# Nanobody variants against a putative Desulfovibrionaceae thioredoxin

The site on this putative thioredoxin from Desulfovibrionaceae poses a mixed chemical problem: charged side chains, nonpolar groups and loop backbone lie close together, and a binder must displace water without leaving polar groups unpaired. All structures and binding outcomes here are computational predictions, not measurements.

Target: MSAIRDITTEAGMAHFEGLSDAIVFFHKNLCPHCKNMEKVLDKFGARAPQVAISSVDSEARPELMKELGFERVPTLVFIRDGKVAKVFSGIMNPRELQALYASI

Starting nanobody: EVKLVESGGGLVQPGGSLRLSCAASGFTFSVGAMGWYRQTPGKQRDLVADIFRSGKTFYGDSVKGRFTISRDNTKNTVYLQMNSLKPEDTAVYYCAALLTSPPGTFYWGQGTQVTVSS

The two are predicted to dock like this:
Amino acid sequence: MSAIRDITTEAGMAHFEGLSDAIVFFHKNLCPHCKNMEKVLDKFGARAPQVAISSVDSEARPELMKELGFERVPTLVFIRDGKVAKVFSGIMNPRELQALYASI
Amino acid sequence: EVKLVESGGGLVQPGGSLRLSCAASGFTFSVGAMGWYRQTPGKQRDLVADIFRSGKTFYGDSVKGRFTISRDNTKNTVYLQMNSLKPEDTAVYYCAALLTSPPGTFYWGQGTQVTVSS
């Protein structure tokens, strides 16, 4: 069972301000890079269970993405201490994700 | 300083209506999306409704068809019309606003209590 919870219908623009340590994954259907990042996130989540990982279907939420300042997927929004700490668009491997997470 | 002040909460019978207002002050421009969120004790704040700069809206599943969000940009005010209220709508309702510069900065009001009870 995936550890990534779909929050597409729950996520408001201010949803992220209530999260402590979290990654929100924006994705779409028919997106090989998104599938790659989902696997990377599954591996990361297994090693860091304290980090809440959730997902948003970008095709259902284009206005949310615009207001957060990005239009491309896959995109990871990193939340630390109730604030957006980093937005990353693109792909990375599990080692790169761990390094990025540690640096923020 | 930026301030969001909610008003219009109170006690109402099931099936009733309330209209919430949230006035934003203390900034010159750069307000993007605004919204309403609600919270019950021990739970995370839930999305009630967002209204974006484009005027497009997005509603939480439990309020679709019953609640309407609107905004008046000349007054920097967002409204929530709540119809067909149910006991499950009882919560503290918070106004939120996102600034576009710098992006990712959210402001919250202090909350207003809505209680739906016989």

Numbering is sequential along each chain and follows no antibody scheme. Each round changes the best nanobody so far, called the reference.

Round 1. Evaluating tryptophan in place of Phe58, in CDR2, suggests better predicted binding. The phenylalanine rests against target Thr9 and Arg61. Tryptophan keeps the Arg61 contact and hydrogen-bonds to the Thr9 backbone, so its ring NH, a donor that phenylalanine lacks, probably explains the gain. The change is kept.

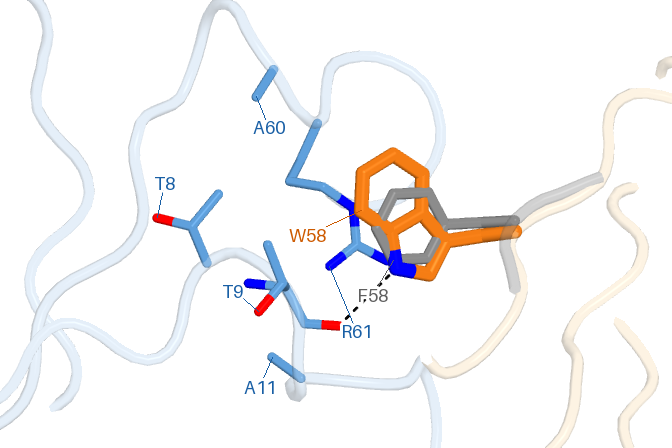
Binder Phe58 (old, gray) and tryptophan (new, orange), with target Thr9 and Arg61 (blue). Here and below, any dashes link polar atoms that lie close in one sampled model; the text goes by what most predictions agree on, which may be fewer bonds.

Round 2. With leucine in place of Phe106, in CDR3, the modelled complex seems more tightly bound. Phenylalanine touches target Met13, Ala14 and Glu17, while leucine reaches only the last two. These contacts do not explain the improvement. Leu106 enters the reference.

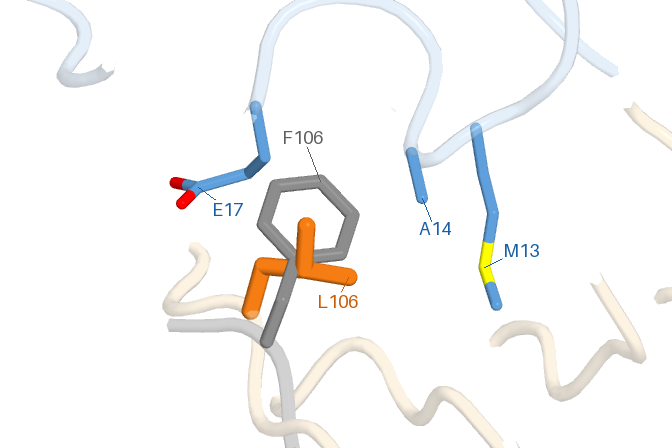
Leucine in place of Phe106, near target Met13, Ala14 and Glu17.

Round 3. The form with asparagine in place of Ala33, in CDR1, is predicted to perform far worse than the reference. Alanine lies against target Glu67 and hydrogen-bonds to it through its own backbone. The variant cannot be placed reliably, perhaps because a larger, polar side chain does not fit. Ala33 stays.

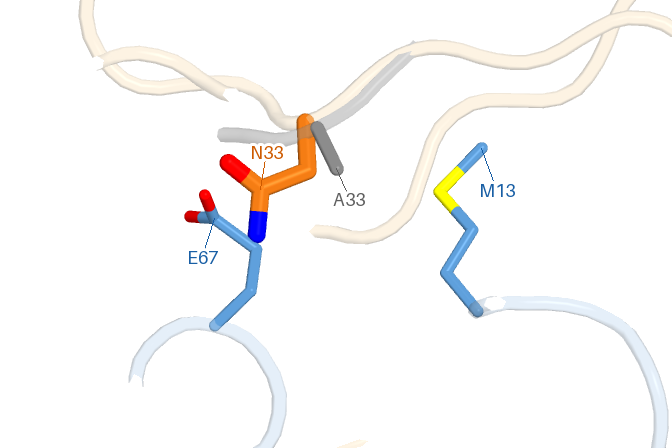
Asparagine in place of Ala33, overlaid on the reference pose by target Met13 and Glu67.

Round 4. Arginine in place of Phe52, in CDR2, is a large loss for predicted binding. The ring lies across Glu63, Leu64 and Glu67 of a target helix, whereas arginine yields no dependable complex. Despite the nearby acids, a flexible cation apparently cannot replace that flat surface. The change is dropped.

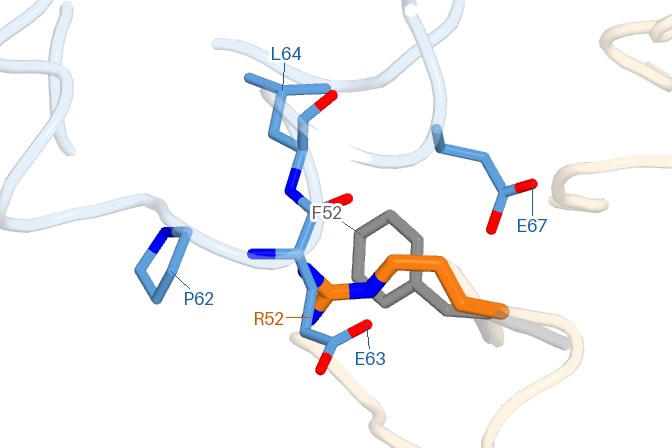
Arginine in place of Phe52, overlaid on the reference pose by target Glu63, Leu64 and Glu67.

Round 5. With lysine in place of Gly32, in CDR1, computed affinity sinks far below the reference. Glycine only grazes target Glu67, and the variant's binding mode is uncertain. The loop may need glycine's small size or backbone freedom. Gly32 is retained.

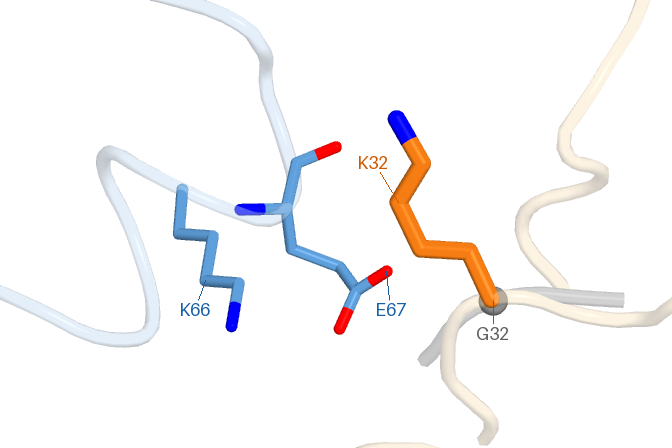
Lysine in place of Gly32, overlaid on the reference pose by target Lys66 and Glu67.

Round 6. Once lysine is introduced in place of Arg53, in CDR2, the nanobody is predicted to bind about as tightly as before. Both cations make only marginal contact with target Glu67, which plausibly makes them interchangeable here. The reference keeps arginine.

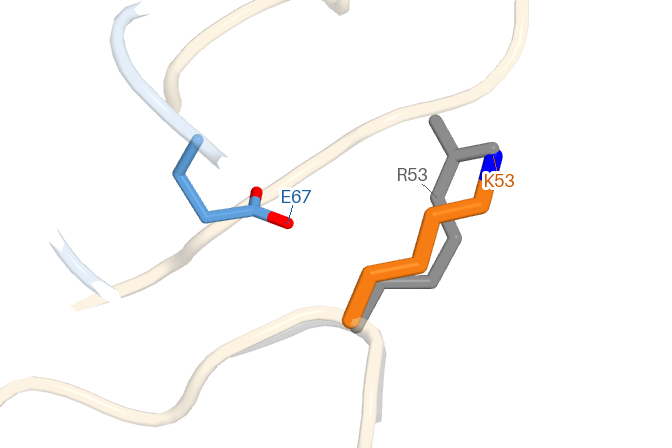
Lysine in place of Arg53, near target Glu67.

Round 7. Assessing threonine in place of Ser54 (CDR2) with phenylalanine in place of Leu106 suggests poorer predicted binding. Serine's hydrogen bond to target Glu63 disappears, and residue 106 trades target Glu17 for Met13 while keeping Ala14. The second change reverses round 2 and could account for the decline, leaving threonine's share unknown. Neither is kept.

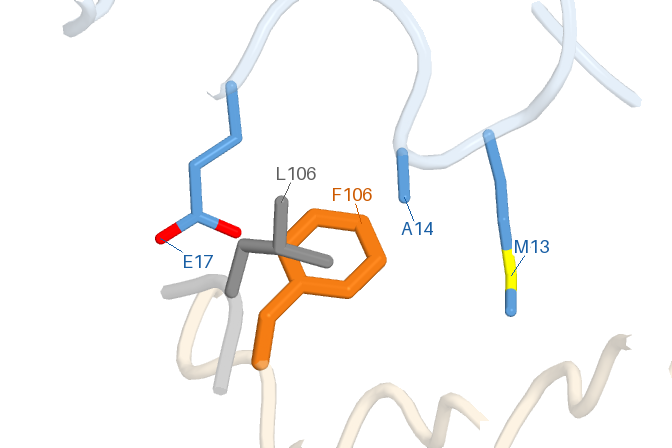
Phenylalanine in place of Leu106, near target Met13, Ala14 and Glu17.

Round 8. With glutamine in place of Trp58 and valine in place of Ala96 (CDR3), the modelled complex seems much more loosely bound. Glutamine preserves the bond to the target's Thr9 backbone and the Arg61 contact, but loses the ring's packing against Thr9. Valine presses on target Met13 and Ala14, which alanine scarcely reaches. Lost aromatic surface or crowding could be responsible, and both changes are discarded.

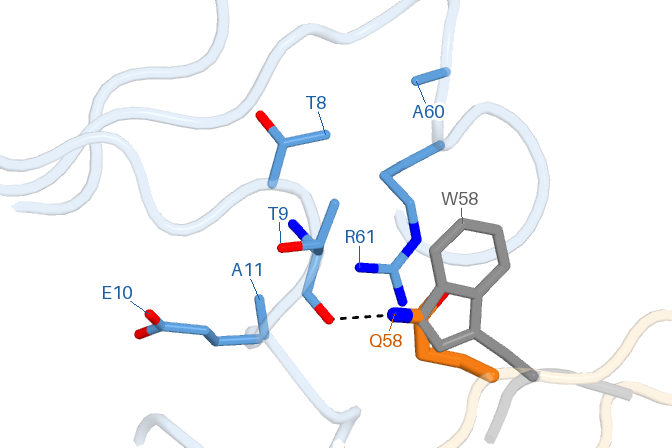
Glutamine in place of Trp58, near target Thr9 and Arg61.

Round 9. The form with valine in place of Ala33 and tyrosine in place of Trp58 is expected to perform far worse than the reference. Alanine's contacts with target Glu67 and tryptophan's with Thr9 and Arg61 give way to an unresolved interface. Crowding at position 33 would agree with round 3, but the two effects cannot be separated. The reference stands.

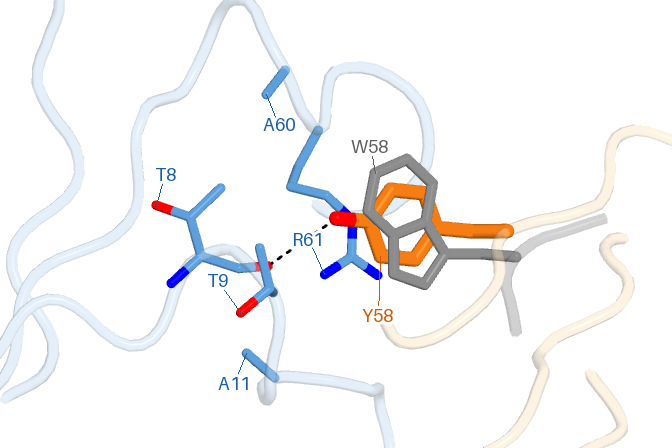
Tyrosine in place of Trp58, near target Thr9 and Arg61.

Round 10. Phenylalanine in place of Gly104, in CDR3, is a gain for predicted binding. Glycine has no lasting contact, whereas the ring reaches target Phe16, Leu68, Phe70, Val84 and Val87. Shielding this hydrophobic patch from water is the likely benefit. Phe104 is carried forward.

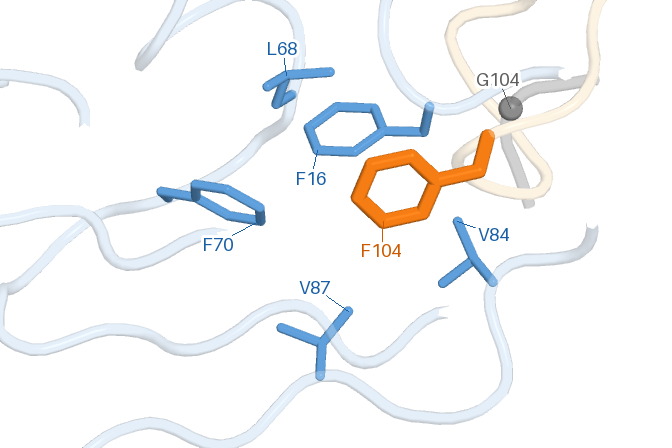
Phenylalanine in place of Gly104, with the earlier binder overlaid on the new pose by target Phe16, Leu68, Phe70, Val84 and Val87.

Round 11. With aspartate in place of Trp58, computed affinity falls far below the reference, and no reliable arrangement emerges. A short carboxylate can neither donate tryptophan's hydrogen bond to the target's Thr9 backbone nor cover Thr9 and Arg61 as broadly. This probably outweighs any attraction to the arginine. Trp58 stays.

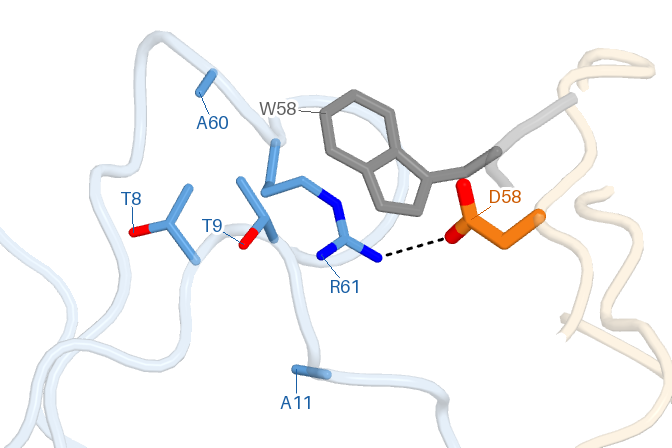
Aspartate in place of Trp58, near target Thr9 and Arg61.

Round 12. Once asparagine is introduced in place of Val31 (CDR1) and tyrosine in place of Phe52, the nanobody becomes a tighter binder in the model. Residue 31 has no stable target contact in either form. Tyrosine still lies against target Glu63 and Glu67, loses Leu64, and hydrogen-bonds to Arg61. Binder Arg53 also settles against Glu67, while binder Ala33 loses contact with target Met13. The new hydroxyl may contribute, but neither change is tested alone. Both are kept.

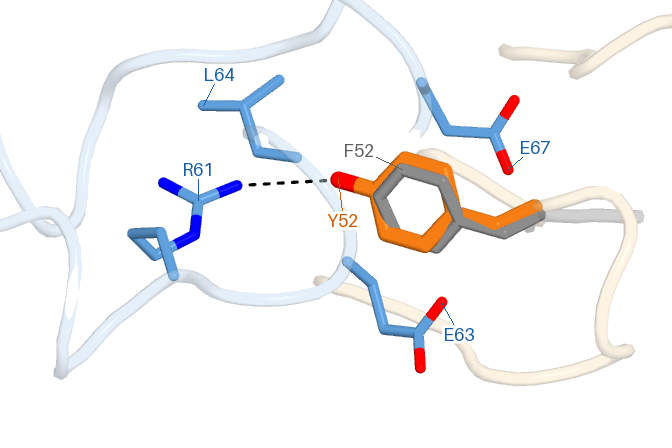
Tyrosine in place of Phe52, near target Arg61, Glu63, Leu64 and Glu67.

Round 13. The form with phenylalanine in place of Leu106 is predicted to perform better than the reference. Both side chains touch target Ala14 and Glu17. Elsewhere, binder Trp108 gains contact with target Glu17, and binder Leu98 loses target Glu67. The contacts do not clearly explain the contrast with rounds 2 and 7, although the intervening changes may alter how CDR3 sits. Phe106 is adopted.

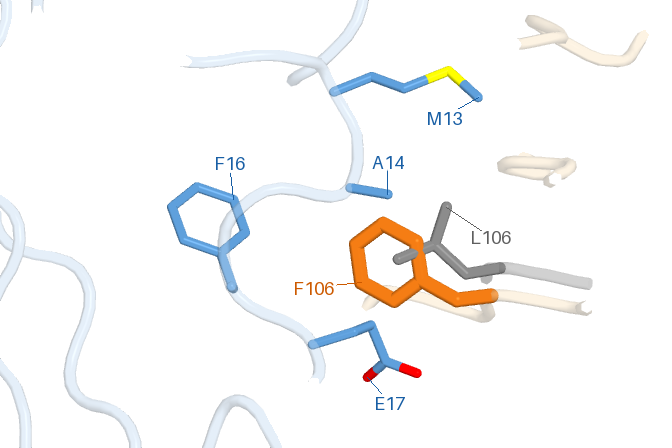
Phenylalanine in place of Leu106, near target Met13, Ala14, Phe16 and Glu17.

Round 14. Glutamate in place of Tyr52 is a large loss for predicted binding and leaves the docking uncertain. It removes the ring that covers target Glu63 and Glu67 along with the hydroxyl available to Arg61, and its charge probably repels both acids. Tyr52 remains.

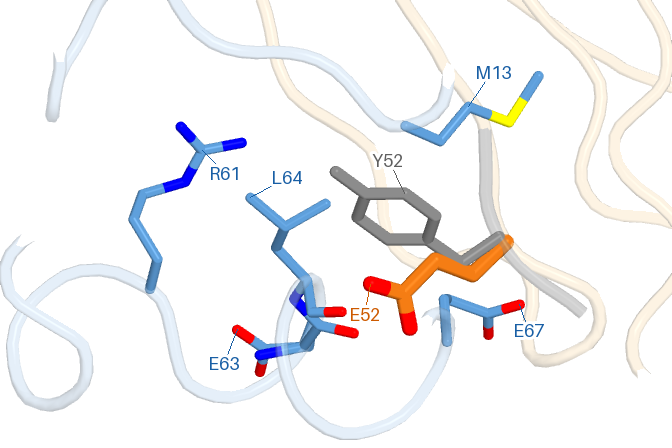
Glutamate in place of Tyr52, overlaid on the reference pose by target Arg61, Glu63 and Glu67.

Round 15. With glutamate in place of Trp58, expected affinity drops far below the reference, without a well-defined complex. Although longer than aspartate, glutamate likewise lacks a donor for the target's Thr9 backbone and a flat face for Arg61, which may explain the similar result. The change is rejected.

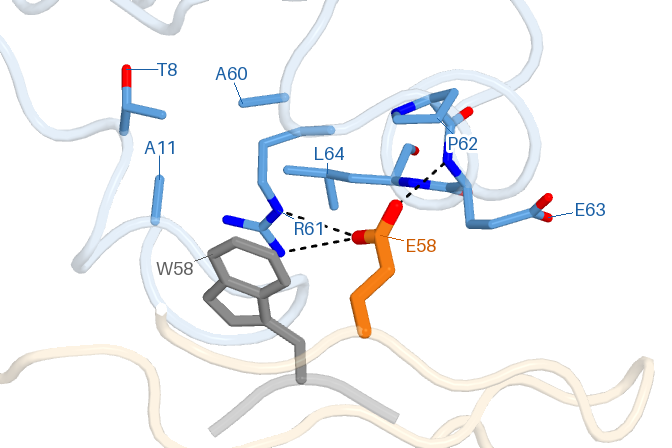
Glutamate in place of Trp58, near target Thr8, Ala60 and Arg61.

Round 16. Once tyrosine is introduced in place of Asp50, in CDR2, the nanobody is predicted to become a much weaker binder. Aspartate fits against target Gly12 and Met13 and hydrogen-bonds to the Met13 backbone. The variant has no trustworthy placement, possibly because the ring crowds this loop and breaks that bond. Asp50 stays.

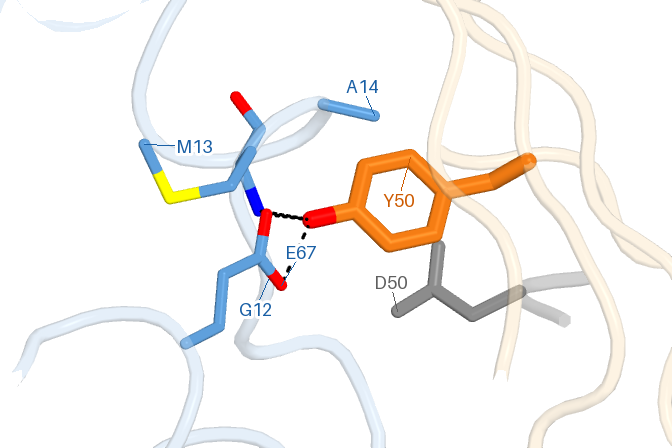
Tyrosine in place of Asp50, near target Gly12 and Met13.

The best design overall is that of round 13, which differs from the start by Asn31, Tyr52, Trp58 and Phe104. Its predicted binding is far better than the starting nanobody's, and its interface is modelled with confidence.

Final nanobody: EVKLVESGGGLVQPGGSLRLSCAASGFTFSNGAMGWYRQTPGKQRDLVADIYRSGKTWYGDSVKGRFTISRDNTKNTVYLQMNSLKPEDTAVYYCAALLTSPPFTFYWGQGTQVTVSS

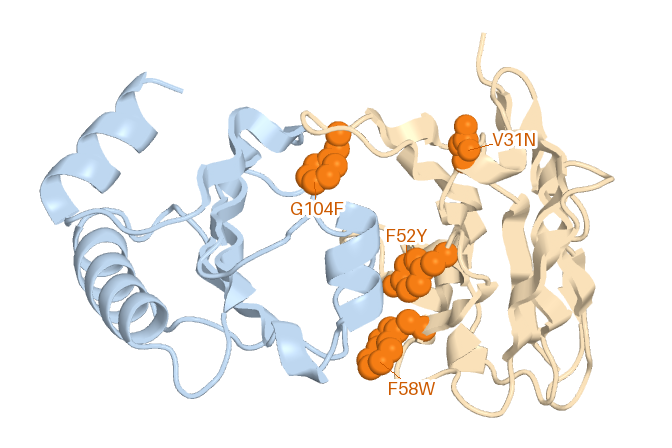
The final complex, with the target pale blue, the binder pale orange and side chains that differ from the start as orange spheres.

The predictions favor a binder that combines aromatic surfaces with well-placed hydrogen bonds: Trp58 at target Thr9 and Arg61, Tyr52 across target Glu63 and Glu67, and Phe104 on target Leu68, Phe70 and Val84. Binder Asp50 and framework Tyr37 hold the target backbone around Met13, while binder Arg53 and Lys56 form salt bridges with target Glu67 and Glu63, respectively. Binder Phe106 and Trp108 cover target Ala14 and Glu17, although the choice between phenylalanine and leucine at 106 depends on the rest of the design. The predictions disfavor charged replacements for the rings at binder positions 52 and 58, as well as the larger side chains tried at Gly32, Ala33 and Asp50.